Interviewer: What is the target, and where does the binder sit on it?

Designer: It is a WG repeat protein from Sphingobacteriaceae, or possibly one domain of it. The site spans several strands and neighboring loops, which a 78-residue minibinder meets mainly with its second and third helices. The structures and binding effects described here may be plausible, but all are computed and none is measured.

Interviewer: The target sequence is: MNENQFVFSNGYTLTFDHPVGQHLIVDDVIIIRLTIPPKEKYDQNVFAFSTSGDFLWRIPRVPLFYEGDDCPYIGLDNHKNGHITLFNWCDTAVIVDAQTGQIIDKYNSK

The starting binder is: SRAAEIRAEFAEILAEARRLARELGFPGAHMEFLRILAASGPTEQNLAILREIRDILRDRREEQRERRHRGHGHHHHH

Backbone model:
């Protein structure tokens, strides 16, 4: 299995340009976060797919509170009410709707 | 057993990641997500994520050390 691949339950295999670092399943949506090397500028490393592998959304660019508008996400957490929290390593947490990727809120994680 | 090995490594890496984050002055997002991983528990996926975070923090500490050796005057990254 290539670390850049995700295999959906129907056997469909999707290959990314970076390793899959984490995934979550929220109400039949698969949220995938790619692992970005420390010095690479890549800030839209979160994608969502149906359980069949159909593309749904990619995290849009979000102005951050601190340094660098190109900081990748380092973590995903299931929130409430079909939302997820995305942790950016430049001190921003972003809450999105799992179905649409719409930005609900962002906050400083201090 | 495999489960015991995962628990032991998870605890070790979590402690290191917390120390690195405090040393580097990185505030909230790293500490909040580390707390979430700790509460979620030592699964294979969580261990892999924790290693990823530790590696990022180690790289940042090495970069800070290099700036201190090469830079005019020493300074701390905050």
């Amino acid at each position: 299995m290539n670390e850049n691949q995700f295999v959906f339950s129907n056997g469909y295999t999707l290959t990314f340009d970076h390793p899959v670092g984490q995934h979550l399943i929220v109400d039949d949506v698969i949220i995938i976060r790619l692992t970005i090397p420390p010095k690479e500028k890549y800030d839209q490393n979160v994608f969502a797919f149906s359980t069949s592998g159909d593309f749904l959304w990619r995290i849009p660019r979000v102005p951050l509170f601190y340094e660098g508008d190109d900081c990748p996400y380092i973590g995903l957490d299931n929130h409430k009410n079909g939302h997820i929290t995305l942790f950016n390593w430049c001190d921003t947490a972003v809450i999105v709707d799992a179905q649409t990727g719409q930005i609900i809120d962002k906050y400083n994680s201090k | 057993s495999r489960a015991a090995e995962i628990r032991a490594e998870f605890a070790e890496i979590l402690a290191e990641a917390r120390r690195l984050a405090r040393e580097l002055g990185f505030p909230g997002a790293h500490m909040e997500f580390l707390r979430i991983l700790a509460a979620s528990g030592p699964t294979e996926q969580n261990l892999a994520i924790l290693r990823e975070i530790r590696d990022i923090l180690r790289d940042r500490r090495e970069e800070q050390r290099e700036r201190r050796h090469r830079g005019h005057g020493h300074h701390h990254h905050h």

Each trial edits the best binder so far, the incumbent, and is compared with it. What does Ile49→Thr do?

Designer: Ile49, in the third helix, rests against target Gln22. The edit is predicted to weaken binding. Threonine only grazes that area, and binder Asp59 loses its salt bridge to target Lys39. The smaller, more polar side chain probably covers the surface less well.

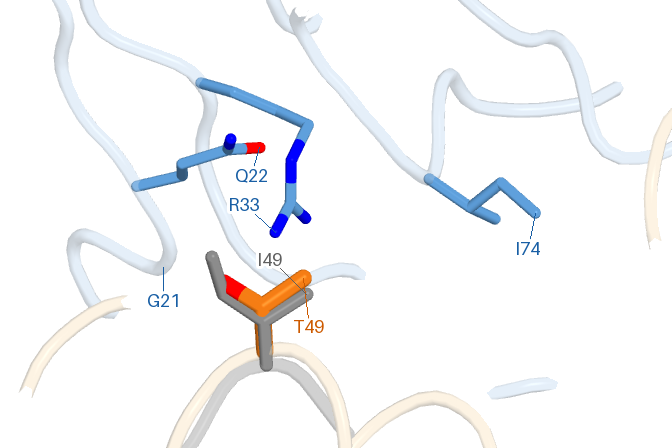
Ile49→Thr beside target Gly21, Gln22 and Arg33, with the old side chain gray, the new one orange and target residues blue. Throughout, dashed lines are the polar contacts of just the one model drawn; a bond that most other predictions lack is treated as absent in the text.

Interviewer: What about Glu52→Ala?

Designer: Glu52, on the same helix, forms a salt bridge with target Arg33 and a hydrogen bond with target Thr35. Computed binding goes down sharply, and the binder has no reliable placement. Alanine can make neither interaction, which suggests that this glutamate is a polar anchor.

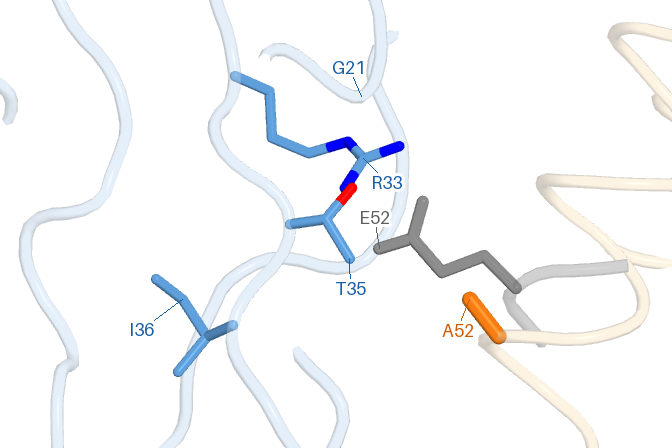
Glu52→Ala with target Arg33, Thr35 and Ile36.

Interviewer: And Glu32→Tyr + Gln45→Glu?

Designer: Glu32, in the second helix, lies against target Phe87 and hydrogen-bonds to target Tyr107. Gln45, in the third, just brushes target Gln22 and His23. The pair is computed to be strongly unfavorable, leaving the pose uncertain. Losing Glu32's contacts is a likely cause, but the two edits cannot be separated.

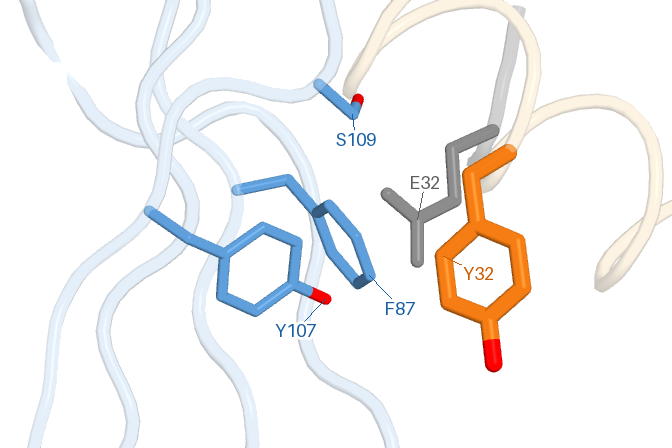
Glu32→Tyr near target Phe87, Tyr107 and Ser109.

Interviewer: How does Ile36→Tyr fare?

Designer: Ile36, in the second helix, sits against target Asp77 and Phe87. This variant comes out far behind in the prediction. There is no dependable pose to inspect, though a long aromatic side chain may simply not fit where isoleucine does.

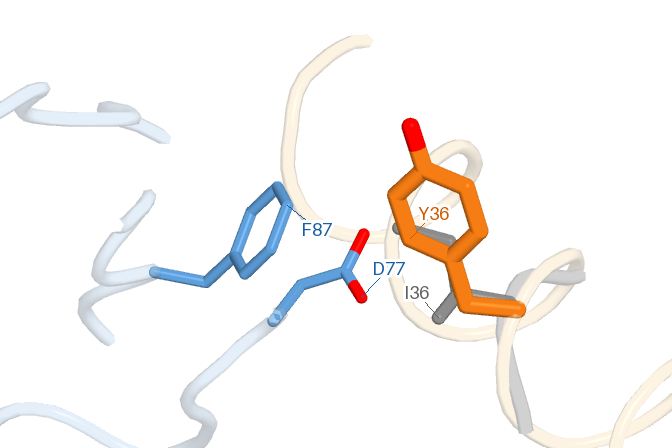
Ile36→Tyr beside target Asp77 and Phe87.

Interviewer: What happens with His30→Met + Ile56→His?

Designer: His30, in the second helix, touches target Trp89, while Ile56, in the third, hardly reaches target Pro38 and Ile74. Together the edits are predicted to strengthen binding, and both enter the incumbent. Met30 contacts target Ile74 and Trp89, and its backbone hydrogen-bonds to target Asp91. His56 settles against target Pro38 and Trp89. Fuller packing around the tryptophan, from either edit or both, may outweigh the loss of binder Asp59's salt bridge.

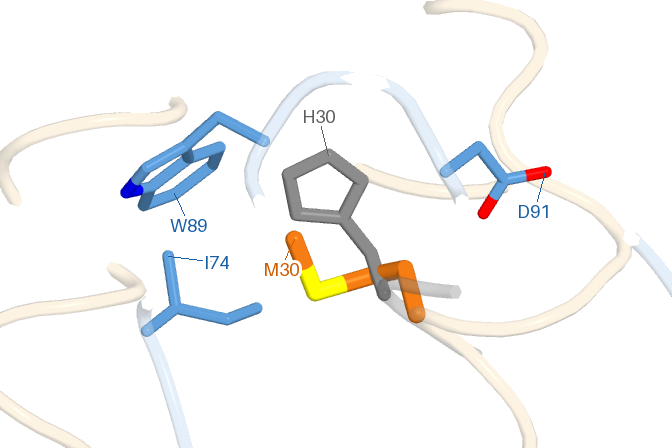
His30→Met with target Ile74, Trp89 and Asp91.

Interviewer: What about Ala29→Pro + His78→Gln?

Designer: Ala29, at the start of the second helix, touches target Asp91, Thr92 and Ala93, with a backbone hydrogen bond to that aspartate. His78, at the binder's tail, has no lasting contact. Computed binding goes up, making this the incumbent. Proline gives up the hydrogen bond but also reaches target Phe87, Tyr107 and Asn108. Binder Asp59 regains its salt bridge, and binder Ile53 meets target Ile74 as Met30 leaves it. Proline suits helix starts and seems the likelier contributor, although it is not tested alone.

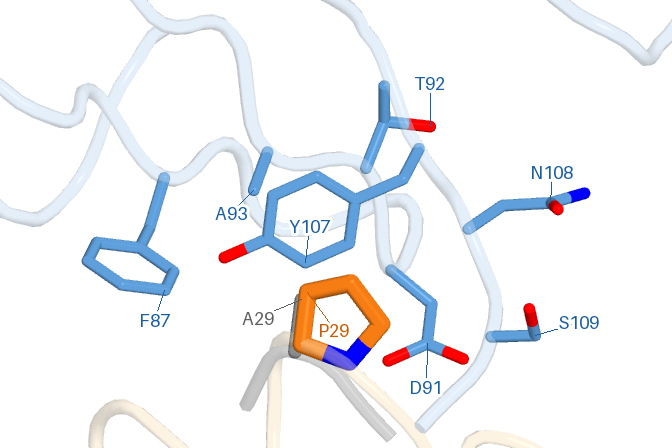
Ala29→Pro among target Phe87, Asp91, Tyr107 and Asn108.

Interviewer: And Gly28→Lys + Pro29→Phe?

Designer: Gly28, in the loop before the second helix, hydrogen-bonds through its backbone to target Asp91, and Pro29 covers the patch just described. The variant is inferior by the score. Lys28 loses that bond. Phe29 makes one of its own, but its packing shrinks to target Phe87 and Asp91, and binder Glu32 loses its hydrogen bond. Larger residues may disturb this closely fitted corner.

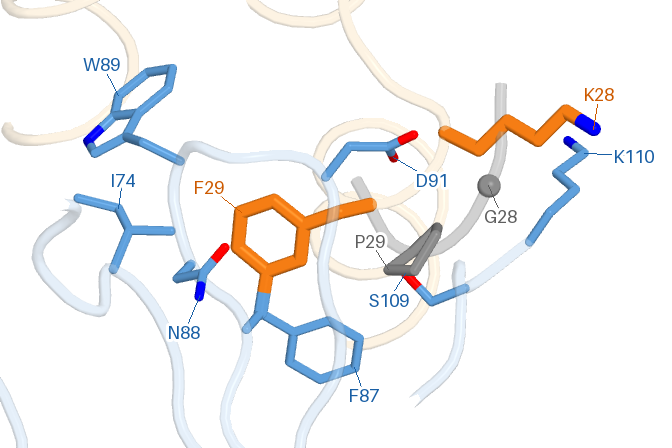
Gly28→Lys + Pro29→Phe near target Phe87, Asp91 and Ser109.

Interviewer: What does Met30→Arg do?

Designer: Met30 leans on target Trp89, its backbone bonded to target Asp91. The edit is computed to be unfavorable. Arginine forms a salt bridge with that aspartate, but the tryptophan contact disappears, as do the backbone bonds from binder positions 28 and 30. The charge pair apparently does not repay what it displaces.

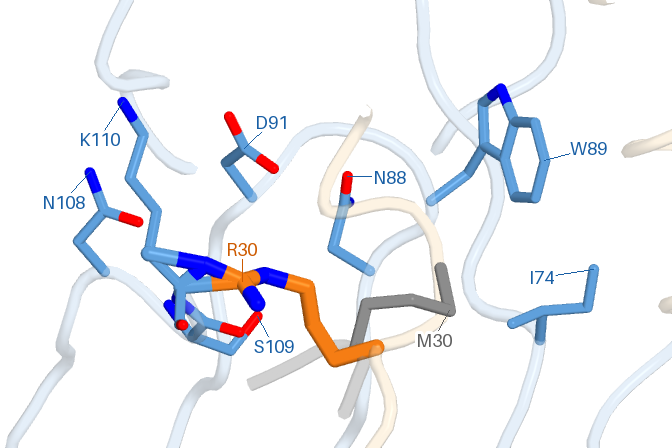
Met30→Arg with target Ile74, Trp89 and Asp91.

Interviewer: How about Phe33→Leu + Leu57→Asp?

Designer: Phe33, in the second helix, covers target Ile74, Gly75 and Phe87. Leu57, in the third, skims target Trp89. Computed binding is about unchanged, so the incumbent stays. Leu33 keeps the same partners and Asp57 rests on the tryptophan, while binder His56 loses a hydrogen bond to it. An aromatic ring seems dispensable at position 33, at least in this pairing.

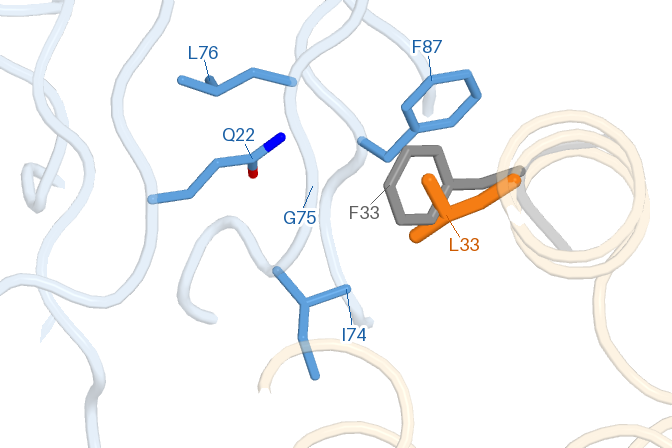
Phe33→Leu beside target Ile74, Gly75 and Phe87.

Interviewer: And Phe33→Asn + Arg60→Ile?

Designer: Phe33 covers that same nonpolar patch, and Arg60, in the third helix, lies against target Trp89. The pair is predicted to weaken binding greatly, and no trustworthy pose emerges. Polar asparagine probably suits the patch poorly, though losing the arginine may matter too.

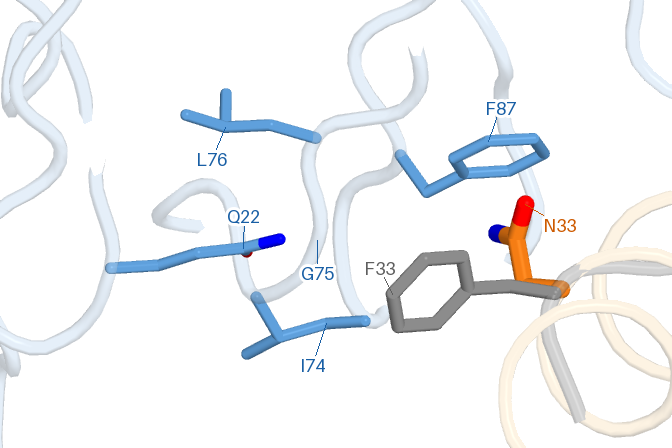
Phe33→Asn laid onto the incumbent's pose, with target Ile74, Gly75 and Phe87.

Interviewer: What comes of Pro29→Leu + Glu52→Asp?

Designer: Pro29 sits among target Phe87, Asp91 and Tyr107, and Glu52 engages target Arg33 and Thr35. The variant comes out behind in the prediction. Leucine retains proline's partners and adds a backbone bond to target Asp91, but binder Gly28 and Met30 lose theirs. Asp52 holds the threonine without making the salt bridge, perhaps because it is shorter. Either loss could explain the result.

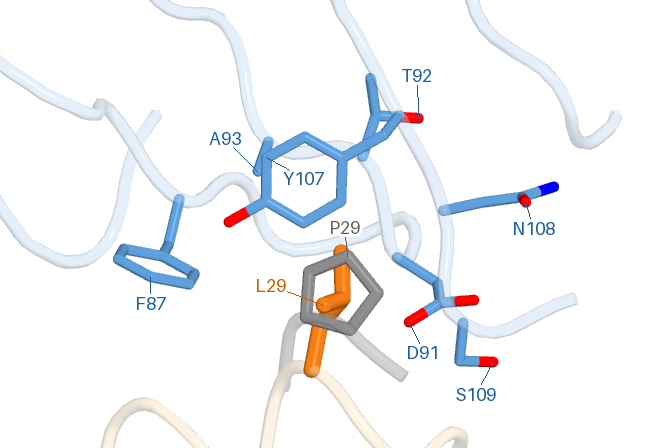
Pro29→Leu among target Phe87, Asp91, Tyr107 and Ser109.

Interviewer: What about Pro29→Arg + Arg60→Gln?

Designer: Pro29's patch includes target Phe87 and Ala93, while Arg60 touches target Trp89. Computed binding goes down steeply. Arg29 contacts neither the phenylalanine nor the alanine, and Gln60 has no stable partner. Thinner packing at separate parts of the interface may add up.

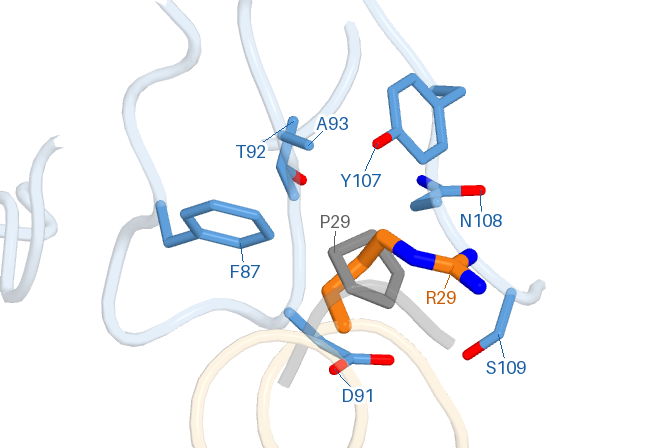
Pro29→Arg near target Phe87, Asp91, Ala93 and Tyr107.

Interviewer: And Gln45→Asn + Ile49→Trp?

Designer: Gln45 lightly brushes target Gly21, Gln22 and His23, and Ile49 rests on that same Gln22. The pair is inferior by the score. Asn45 has no steady contact, while Trp49 keeps isoleucine's partner, reaches target Gly75 and hydrogen-bonds to the backbone of target Ile74. Given those gains, the contacts do not readily explain the result.

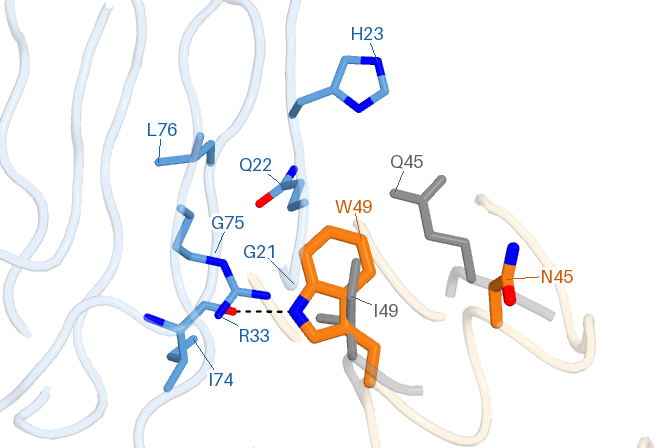
Gln45→Asn + Ile49→Trp with target Gln22, His23, Ile74 and Gly75.

Interviewer: How does Glu32→Asp + Arg60→Gln fare?

Designer: Glu32 touches target Phe87 and hydrogen-bonds to target Tyr107, and Arg60 lies on target Trp89. These edits are predicted to weaken binding. Both replacements only graze those partners, and binder His56 loses its bond to the tryptophan. Reach probably matters, since both side chains are shorter and aspartate preserves the charge.

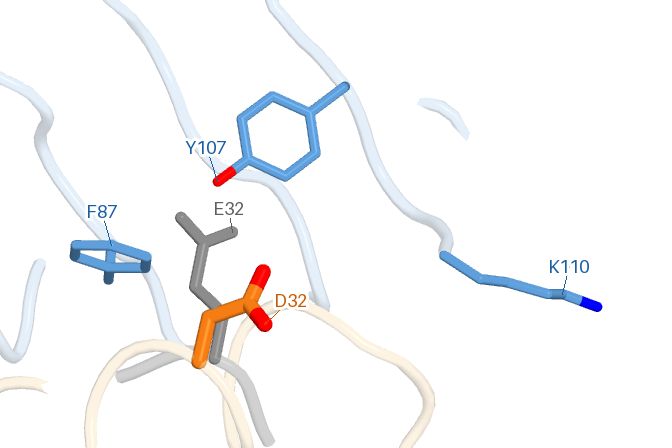
Glu32→Asp beside target Phe87 and Tyr107.

Interviewer: What happens with Glu32→Trp + Phe33→Val?

Designer: Both original residues touch target Phe87, with Glu32 also bonding to target Tyr107 and Phe33 covering target Ile74 and Gly75. The combination is computed to be highly unfavorable, and the binder cannot be placed with confidence. Tryptophan may crowd the site, or valine may be too short to fill it.

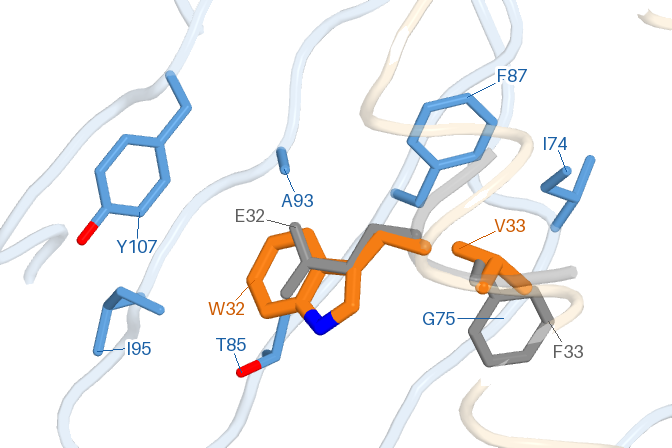
Glu32→Trp + Phe33→Val near target Ile74, Gly75, Phe87 and Tyr107.

Interviewer: And Phe26→Tyr + His56→Trp?

Designer: Phe26, in the binder's loop, touches target Cys90 and Asp91. His56 lies against target Pro38 and Trp89, hydrogen-bonding to the latter and to the backbone of target Ile36. The prediction is roughly a tie, so neither edit is kept. Trp56 spreads onto target Pro37, Pro72 and Ile74 but lacks the bond to target Trp89, and Tyr26 leaves the cysteine. Gains and losses may cancel.

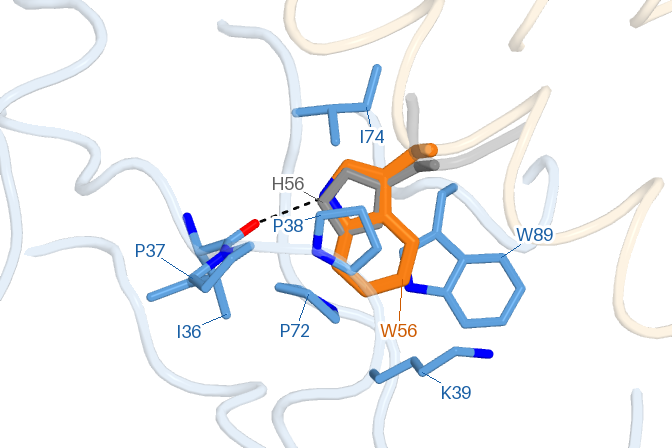
His56→Trp among target Ile36, Pro38, Pro72 and Trp89.

Interviewer: What about Ile49→Met + Arg60→Met?

Designer: Ile49 contacts target Gln22, and Arg60 contacts target Trp89. Computed binding goes down. Both methionines keep those partners, so the contacts offer no clear cause. Isoleucine's branched shape or arginine's charge might supply something methionine lacks.

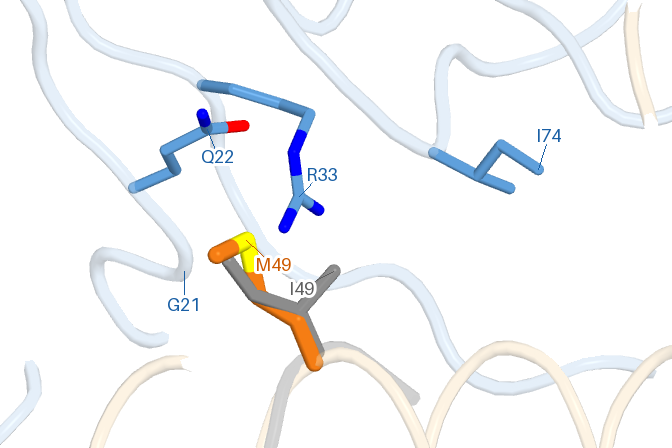
Ile49→Met with target Gly21, Gln22 and Arg33.

Interviewer: What does Asp55→Ala do?

Designer: Asp55, in the third helix, makes only glancing contact with target Pro38. The edit comes out ahead in the prediction and joins the incumbent. Alanine nestles against that proline, while binder Phe26 gains contact with target Trp89 and binder His56 with target Pro72. A small, helix-favoring, nonpolar residue probably suits the proline ring better than a carboxylate, which prefers water.

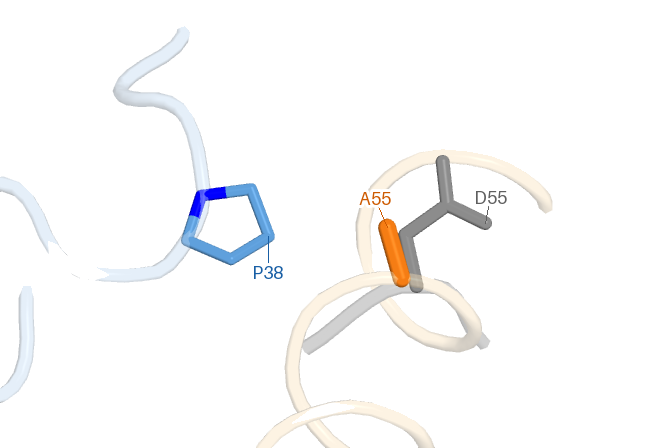
Asp55→Ala beside target Pro38.

Interviewer: And Gln64→Arg?

Designer: Gln64, farther along the third helix, has no persistent target contact. Computed binding stays about level, and the incumbent is retained. Arginine finds no steady partner either, so this position probably lies outside the working interface.

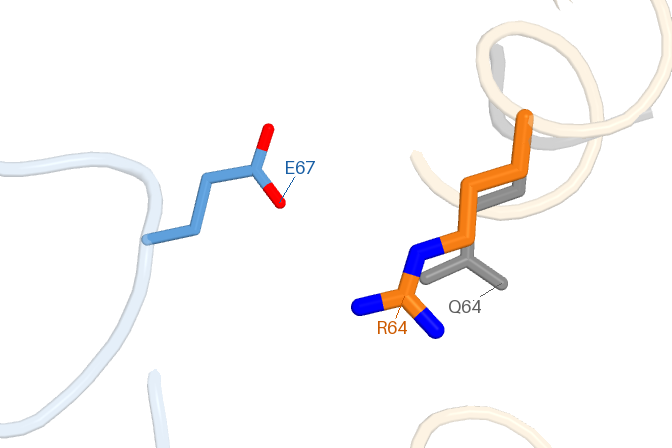
Gln64→Arg with target Glu67.

Interviewer: Which design is best overall?

Designer: It carries Ala29→Pro + His30→Met + Asp55→Ala + Ile56→His + His78→Gln. It is far superior to the start by the score, and its interface is predicted with confidence.

Its sequence is: SRAAEIRAEFAEILAEARRLARELGFPGPMMEFLRILAASGPTEQNLAILREIRAHLRDRREEQRERRHRGHGHHHHQ

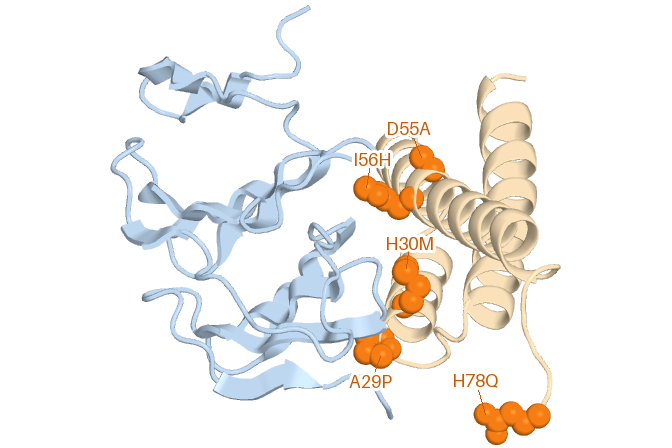
The whole final complex, with the target pale blue, the binder pale orange and side chains that differ from the start as orange spheres.

Interviewer: So what does this target want from a binder?

Designer: The predictions favor a compact entry into the second helix. Binder Gly28 and Met30 offer backbone hydrogen bonds to target Asp91, Pro29 fits among target Phe87, Ala93 and Tyr107, and binder Phe26 and Met30 provide nonpolar packing for target Trp89. Along that helix, the preference is for glutamate at 32 to reach target Tyr107, phenylalanine or perhaps leucine at 33, and isoleucine at 36.

On the third helix, they favor isoleucine at 49, glutamate at 52 for target Arg33 and Thr35, and alanine at 55 against target Pro38. Histidine at 56 combines packing with hydrogen bonds. In the final model, binder Ile53 touches target Ile74, binder Asp59 pairs with target Lys39, and binder Arg60 lies on target Trp89 while pairing with target Asp69.

The predictions argue against removing the binder's acid at 52, or placing arginine at 30 or tyrosine at 36. Less certainly, because the edits come in pairs, they discourage bulky replacements at 28, 29 and 32, small or polar residues at 33, and shorter side chains at 32, 52 and 60. They favor preserving the existing fit over adding a contact that disrupts it.